# Designing a minibinder against UreG

The target is the urease accessory protein UreG from Salinigranum, or possibly one domain of it.

Target sequence: MSRTERENEDATRPRSYRDVPVVGIGGPVGSGKTSLIERLVPHLKTDDRTIGLIANDILTQEDANVLKESFAGEIPDDLVQGVETGACPHTGIREDPTMNLDKVTEYAQNYPELDLVLLESGGDNLAATFNPELADYFIYVISVAEGDDIPRKRGPGVVDCDLLVINKTDLAPHVGADLDVMERDTEEVRNGRPYVLTNCKEESGIEEVAAHVEREVLFA

Starting binder, 66 residues: MNNKPFTKKEIKEILFIIHKLRKWIEFYEKVYRDPEGTEEDLEFIEEPIEMEAEDLKDAIDRAERR

Folding the sequences together gives this model.
């Protein structure tokens, strides 16, 4: 092996988490984060992209298993993994990024053509302080089912996320939520940053979420 | 040095580094404006900013040497 070949080999070192775009998907339990991922991936996998999925599950591998079943034959199982963060989320506001970053690096080393990782955060991810070490783009998911007052409470996830997803819009009449009020309040507290109304069952709004990721993270 | 235009792949690499650099600078500014932010916090954030800036320079240099 020549000196030039060794230098070229060093220049092509295995990728790490720093080389792969990571989209974090946070929000309260029950907001529909897993359903959003299930609907979003088919829109992002166009053009032969290799996508990895990480599900943070505080105590089990349940979310990862749901995603593995959903994408059986489409995404290799070893690109759909759970990361158990351990402690009860109610005792810590911020997720420890180390285990997730190690998993992204493992993906990148095993799949040199990895284009994107979607990372579902466990619990109510108040680490939506949006630390860039955790992820490169943050989607925060809230549900109409939890009430139309969530945006005006100005929680940090709603205010500071890169893209707010207001999910389960079909439930508005059933829970007495006023979507016009939610949109008005959202526009006020986000100061021009984007939001999308979705209904994952009917795939309403999913294409728009995918367009944001493609434009702002993948530069497509 | 040659005058070839950057390829689309080179441009996407550069844009991703710029995106990360922007996110770190925005975080720096947020901590700077926070009354509870410390000089230690800012110094910690300066390291990733410097790393991304160096990565940007390296990516441009590689594209130019092609």
């Amino acid at each position: 092996m020549s000196r030039t070949e060794r230098e070229n080999e060093d220049a092509t070192r295995p990728r790490s988490y720093r080389d792969v775009p990571v989209v974090g998907i946070g929000g309260p339990v029950g907001s529909g984060k897993t359903s959003l991922i299930e609907r979003l991936v088919p829109h992002l996998k166009t053009d032969d992209r290799t996508i990895g999925l990480i599900a943070n599950d505080i105590l089990t591998q349940e979310d990862a298993n749901v995603l593995k079943e959903s994408f059986a034959g489409e995404i290799p199982d070893d690109l759909v993994q759970g990361v158990e963060t351990g402690a009860c989320p109610h005792t810590g506001i911020r997720e420890d990024p180390t285990m997730n970053l190690d998993k992204v690096t493992e993906y990148a080393q095993n799949y040199p053509e990895l284009d994107l990782v979607l990372l579902e955060s466990g619990g109510d991810n108040l680490a939506a302080t949006f630390n860039p070490e955790l992820a490169d783009y943050f989607i925060y998911v809230i549900s109409v089912a939890e009430g139309d007052d969530i945006p005006r409470k100005r929680g940090p996830g709603v205010v500071d996320c890169d893209l707010l997803v207001i999910n389960k819009t079909d439930l508005a009449p059933h829970v007495g939520a006023d979507l016009d009020v939610m949109e008005r309040d959202t526009e006020e507290v986000r100061n021009g940053r984007p939001y999308v109304l979705t209904n994952c069952k009917e795939e309403s709004g999913i294409e728009e979420v995918a367009a944001h990721v493609e434009r702002e993270v993948l530069f497509a | 040095m040659n005058n070839k235009p950057f390829t689309k792949k080179e441009i996407k690499e550069i844009l991703f580094i710029i995106h990360k650099l922007r996110k770190w600078i925005e975080f720096y500014e947020k901590v700077y404006r926070d009354p509870e932010g410390t000089e230690e916090d800012l110094e910690f954030i300066e390291e990733p900013i410097e790393m991304e800036a160096e990565d940007l320079k390296d990516a441009i240099d590689r594209a130019e040497r092609r």

The site is largely made of loops. It offers nonpolar surface at target Val20, Pro21, Pro132 and Phe219, acidic groups at Glu133, Asp136, Asp160 and Asp162, and a positive charge at Arg18. The binder meets it with two helices.

All structures and outcomes here are computed, and none has been checked by experiment. Each variant makes substitutions in the template, the best binder so far, and is compared with it.

## Variant 1

Is the Phe44His variant worse at binding than the template? No, it is predicted to be better. Neither side chain at this helix 2 position keeps steady contact with the target, so the contacts leave the gain unexplained. His44 is carried forward.

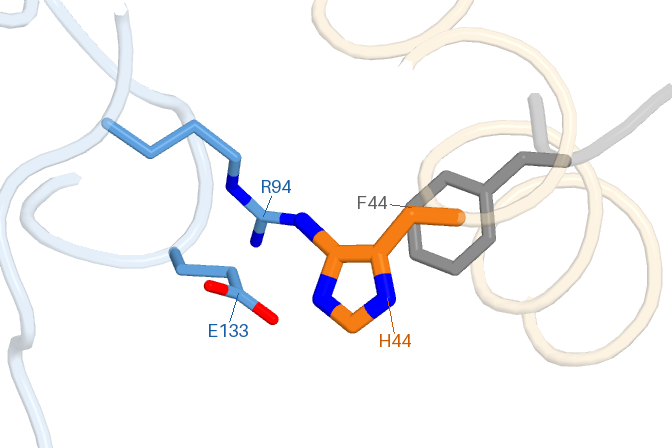
Phe44His near target Arg94 and Glu133, with the old side chain gray, the new one orange and target residues blue. Throughout, dashed lines are the polar contacts of just the one model drawn; the text follows the consensus of the predictions, so the two can differ.

## Variant 2

Would His19Arg change how the binder holds the target? Yes, it is predicted to bind more weakly. In helix 1, arginine keeps histidine's hydrogen bond to the target's Asp136 backbone but trades packing on Phe219 for Tyr137 and a salt bridge with Asp162. Binder Lys20 gains a salt bridge to target Asp136 and loses its hydrogen bond to Arg18, while binder Phe16 leaves target Asp136 and Phe219. The new charge pairs apparently cannot repay these losses.

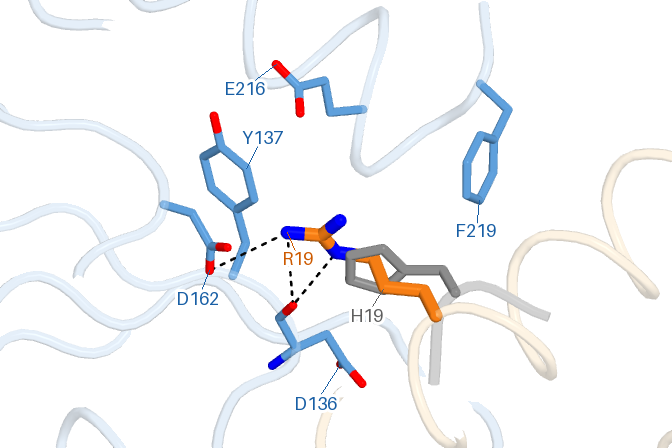
His19Arg with target Asp136, Tyr137, Asp162 and Phe219.

## Variant 3

Does Lys12Gln/Lys20Glu/Glu50Ile damage the interface? Yes, predicted binding suffers greatly, and no reliable pose emerges. In the template, Lys12 rests on target Phe219, Lys20 hydrogen-bonds to the Arg18 backbone and lies against Asp136, and Glu50 has no steady partner. Glutamate at 20 may repel target Asp136, though its effect is not isolated.

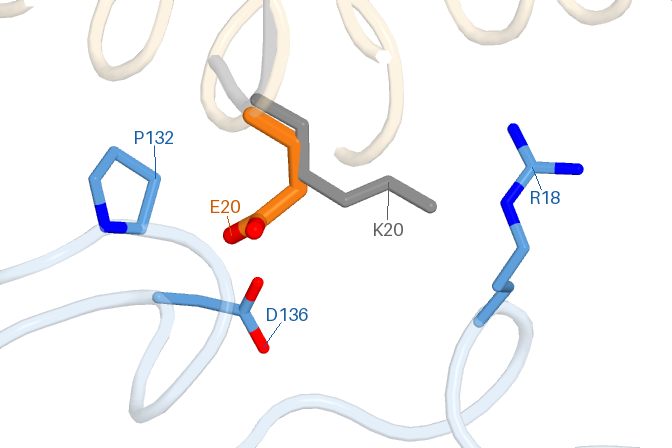
Lys20Glu overlaid on the template's pose, with target Arg18, Pro132 and Asp136.

## Variant 4

Does Asp41Asn/Glu50Tyr/Asp58Gly bring a gain in affinity? No, predicted affinity is about unchanged. In helix 2, position 41 goes from packing on target Ile93 to grazing Thr91, position 58 loses a faint touch on Arg6, and position 50 stays clear. Binder His44 gains a hydrogen bond to target Glu133. These shifts seem minor or offsetting, and the template stays.

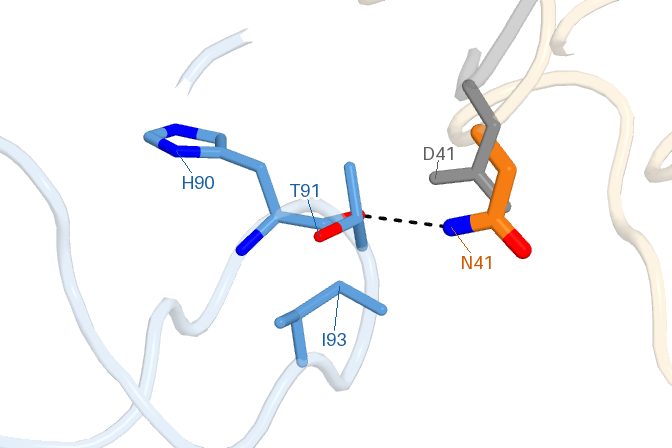
Asp41Asn with target His90, Thr91 and Ile93.

## Variant 5

Is Lys20Trp/Trp24Leu/Glu54Gln worse at binding than the template? Yes, it is predicted to be far worse, with no dependable pose. Template Trp24 covers target Pro132 and Glu133, whereas Glu54 only brushes Arg3. Leucine offers less surface than tryptophan, and a bulky ring at 20 may not fit beside target Asp136. Either could contribute.

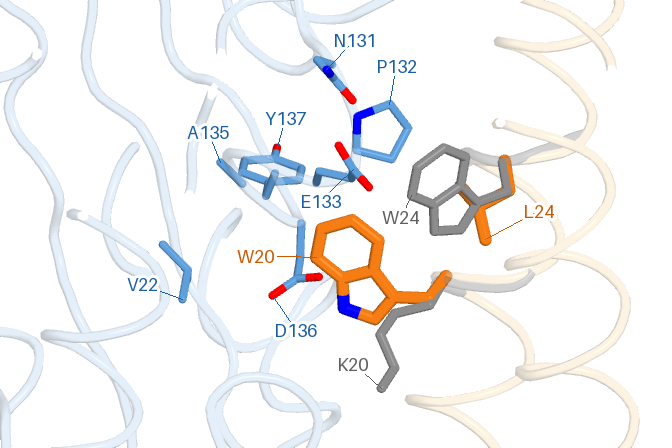
Lys20Trp and Trp24Leu overlaid on the template's pose, with target Pro132, Glu133 and Asp136.

## Variant 6

Would Leu15Gln/Lys30Ile/Asp55Glu make the binder bind any differently? Yes, far more weakly in the model. Position 15 still meets target Phe219, but with a polar group. Ile30 touches target Asp160 without lysine's salt bridge, and Glu55 only skims Arg18, where aspartate paired with both Arg6 and Arg18. Binder Lys20 also leaves target Asp136. Lost charge pairing is a plausible cause.

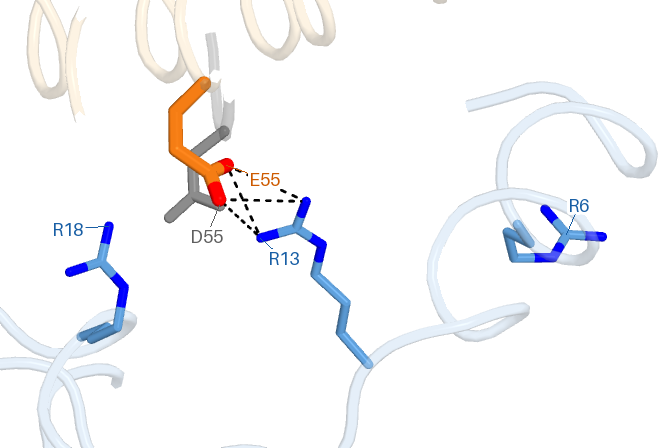
Asp55Glu with target Arg6, Arg13 and Arg18.

## Variant 7

Does Lys23Asn harm the interface? Yes, modelled binding suffers severely, and the binder cannot be placed with confidence. This helix 1 lysine packs against target Pro132 and forms a salt bridge with Asp162. Asparagine, short and neutral, probably does neither job.

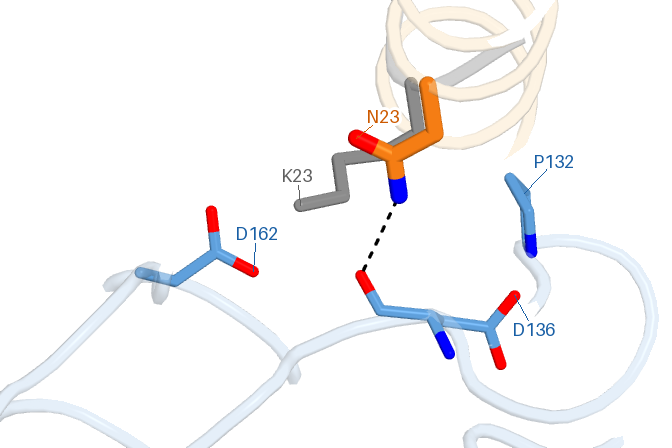
Lys23Asn with target Pro132, Asp136 and Asp162.

## Variant 8

Does Leu15Met/Lys23Leu/Glu54Gln raise affinity? No, predicted affinity falls sharply, and the pose is uncertain. Methionine keeps the partner of target Phe219 nonpolar, and Glu54 has little contact to lose. Suspicion falls on Leu23, which cannot pair with target Asp162, though the other substitutions may share the blame.

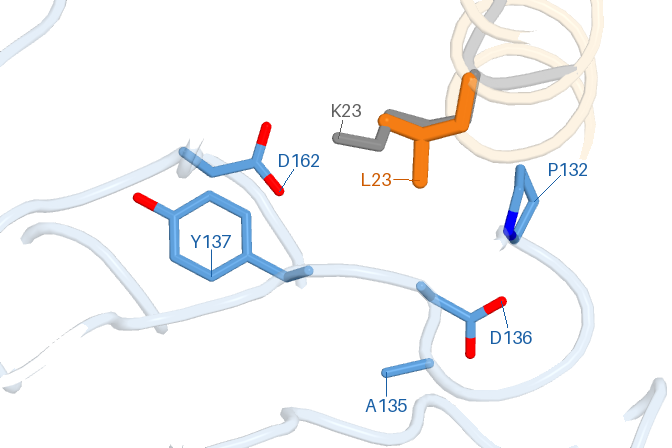
Lys23Leu overlaid on the template's pose, with target Pro132, Asp136 and Asp162.

## Variant 9

Is Phe27Tyr a poorer binder than the template? No, they are predicted to be comparable. Both helix 1 rings lie on target Pro132, and the added hydroxyl finds no new partner. Phe27 stays.

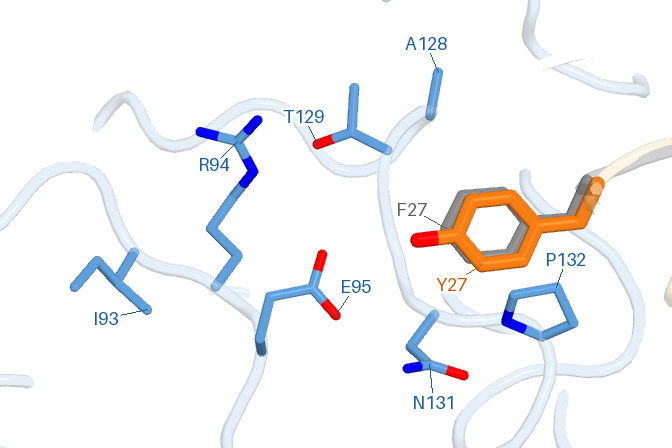
Phe27Tyr with target Thr129, Asn131 and Pro132.

## Variant 10

Would Lys30Arg/Glu54Asp alter binding? Yes, it is expected to weaken. Arg30 settles against target Phe130 instead of pairing with Asp160, and the shorter Asp54 loses a slight contact with Arg3. Keeping a charge does not guarantee keeping its salt bridge.

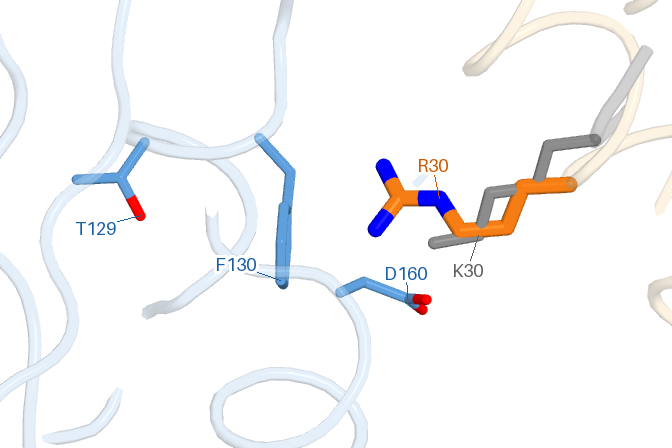
Lys30Arg with target Thr129, Phe130 and Asp160.

## Variant 11

Does Leu15Thr/Trp24Asn damage the interface? Yes, predicted binding suffers badly, leaving no trustworthy pose. Smaller, polar side chains replace the leucine on target Phe219 and the tryptophan on Pro132 and Glu133, probably stripping packing from both patches.

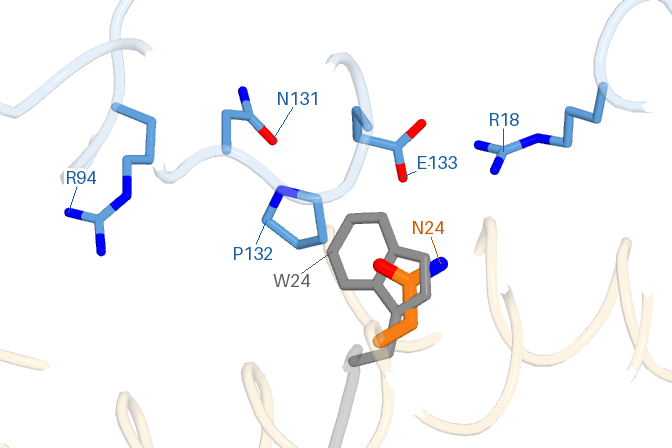
Trp24Asn with target Asn131, Pro132 and Glu133.

## Variant 12

Does Lys12Arg/Phe27Tyr/Glu50Ala gain affinity? Yes, predicted affinity improves. Arg12 keeps lysine's packing on target Phe219, adds a hydrogen bond to its backbone and reaches Ala220. Tyr27 touches target Asn131 as well as Pro132, and position 50 remains out of contact. Since Phe27Tyr alone made little difference, Arg12 is a plausible but unproven contributor. All three enter the template.

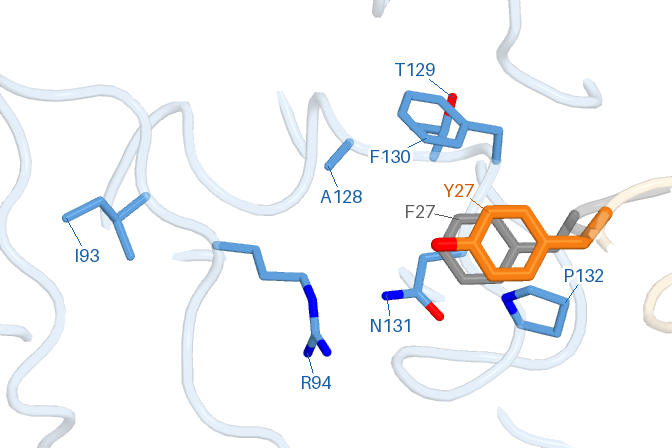
Phe27Tyr with target Phe130, Asn131 and Pro132.

## Variant 13

Is Arg12Ile/Asp55Lys worse at binding than the template? Yes, it is predicted to be worse. Ile12 loses the hydrogen bond and only grazes target Leu218 and Phe219. Lys55 replaces a salt bridge to target Arg18 with faint contacts to Arg18 and Asp19, and the like charges may repel. The pose shifts, and binder Glu52 also loses its bridge to target Arg18.

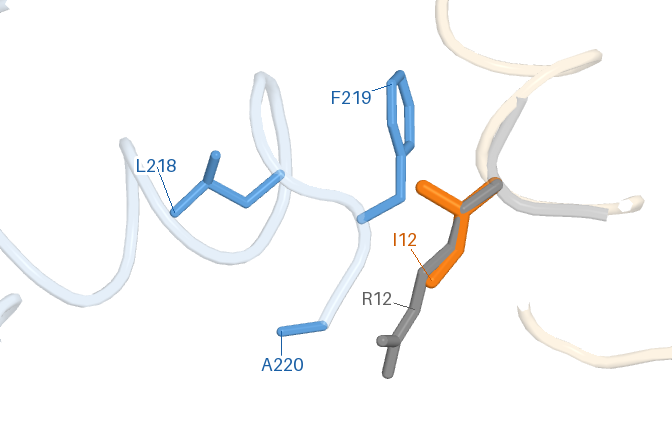
Arg12Ile with target Leu218, Phe219 and Ala220.

## Variant 14

Would Phe16Tyr change the strength of binding? Yes, the model has it weaker. In helix 1, tyrosine still packs on target Pro21, Asp136 and Phe219, but exchanges packing on Val20 for a hydrogen bond to its backbone. That bond may not repay the cost of taking a hydroxyl out of water into a largely nonpolar patch.

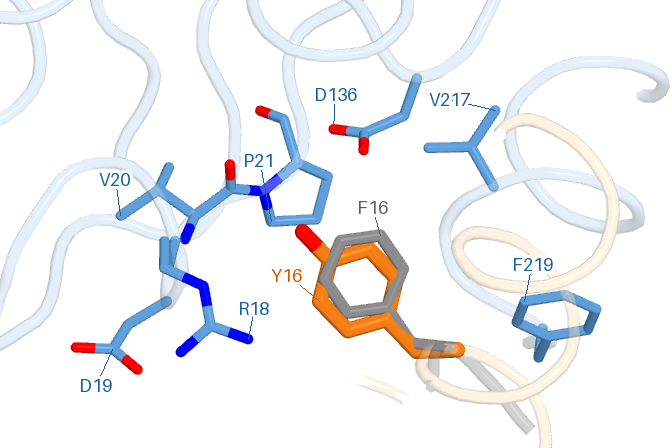
Phe16Tyr with target Val20, Pro21, Asp136 and Phe219.

## Variant 15

Does Arg62His hurt the interface? No, predicted binding holds. Neither helix 2 residue steadily touches the target. The pose shifts, bringing target Arg3 into a salt bridge with binder Asp55 but also near the like charge of binder Lys20, effects that may cancel. Arg62 stays.

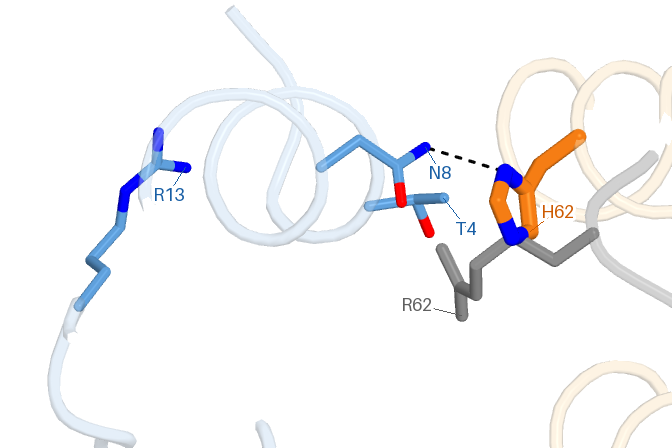
Arg62His with target Thr4, Asn8 and Arg13.

## Variant 16

Does Pro48Glu/Arg65Trp increase affinity? Yes, computed affinity improves. Where proline had no steady contact, Glu48 forms a salt bridge with target Arg18, despite lying near the acidic Glu133. Binder His44 gains a hydrogen bond to that glutamate, while position 65 stays off the interface. Removing proline may also steady helix 2, but neither substitution is tested alone. Both are carried forward.

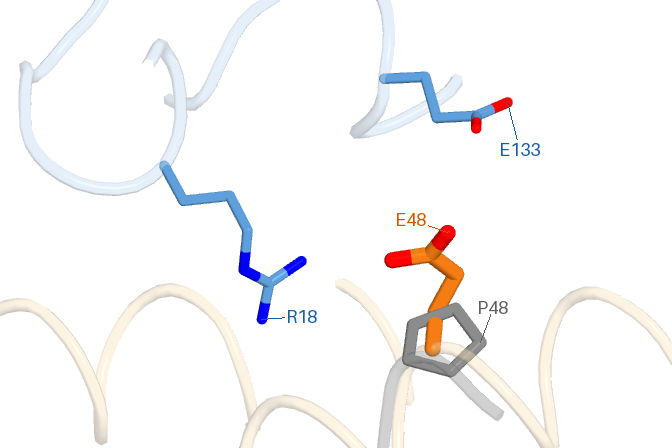
Pro48Glu with target Arg18 and Glu133.

## Variant 17

Is Glu52Pro a weaker binder than the template? Yes, it is predicted to be weaker. Proline gives up the salt bridge to target Arg18 and makes no steady contact. Binder Glu48 loses its bridge too, and binder Lys20 leaves target Asp136. Lacking a backbone NH, proline may distort helix 2 and so spread the damage.

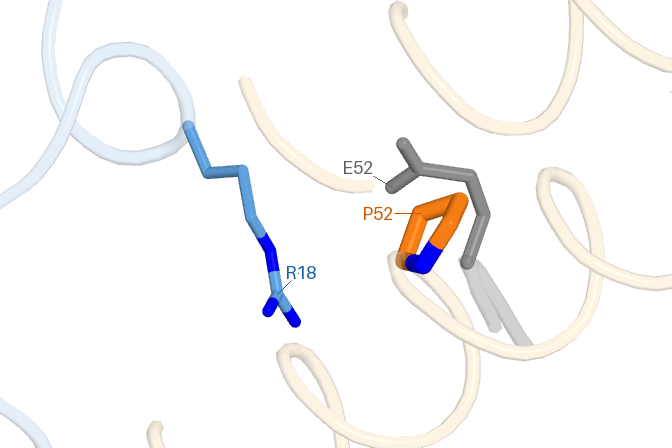
Glu52Pro with target Arg18.

## Variant 18

Would Lys23Gly/Trp24Phe/Lys30Arg affect binding? Yes, it is predicted to be far weaker, with no credible pose. Glycine removes the side chain that reaches target Asp162, phenylalanine shrinks the ring over Pro132, and arginine at 30 has previously missed Asp160. Losing Lys23 may be enough, but the effects cannot be separated.

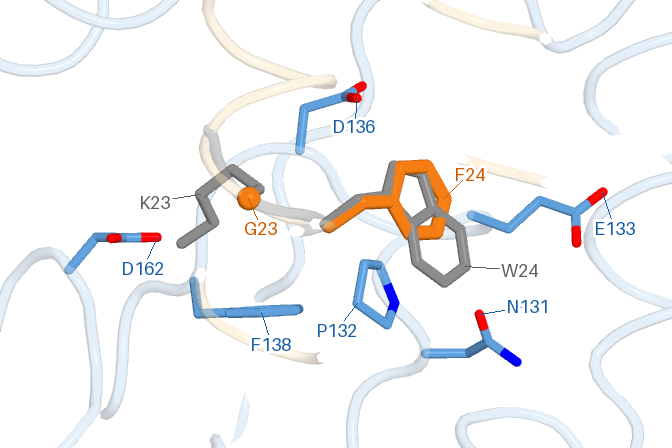
Trp24Phe and Lys23Gly overlaid on the template's pose, with target Pro132, Glu133 and Asp162.

## The resulting design

The best design is variant 16, carrying Lys12Arg/Phe27Tyr/Phe44His/Pro48Glu/Glu50Ala/Arg65Trp. It is predicted to bind far better than the starting binder, with a confidently modelled interface.

Final sequence: MNNKPFTKKEIREILFIIHKLRKWIEYYEKVYRDPEGTEEDLEHIEEEIAMEAEDLKDAIDRAEWR

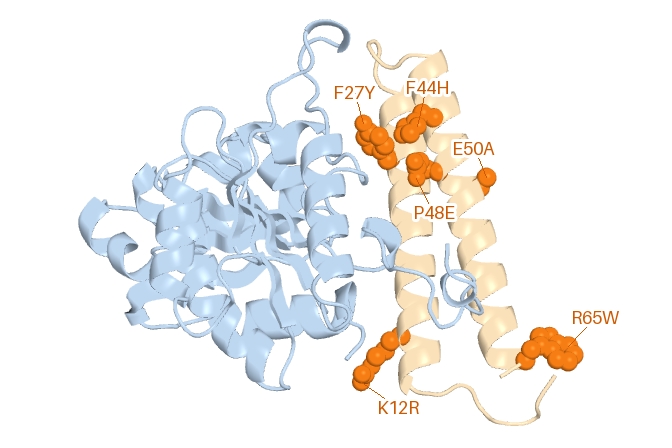
The final complex, with the target pale blue, the binder pale orange and side chains that differ from the start as orange spheres.

## What does this target want from a binder?

On helix 1, the predictions favor nonpolar Leu15 and Phe16, along with His19, around target Phe219, and Arg12 bonding to its backbone. They favor a large ring at 24 and either phenylalanine or tyrosine at 27 over target Pro132. Lysines suit 20, 23 and 30, beside target Asp136, Asp162 and Asp160 respectively. The evidence is clearest for Phe16, His19 and Lys23, each changed on its own.

On helix 2, they favor acidic residues at 48, 52 and 55 around target Arg18, which also rests against binder Met51. In the final model, binder Asp41 pairs with target Arg94, and binder His44 hydrogen-bonds to target Glu133.

The predictions argue against replacing Lys23, adding a hydroxyl at 16, or putting arginine at 19 or proline at 52. Shrinking Trp24 and reversing the charge at 20 or 55 also look unfavorable, though these were tried only in combination. An extra hydrogen bond or salt bridge seems a poor bargain when it costs existing packing.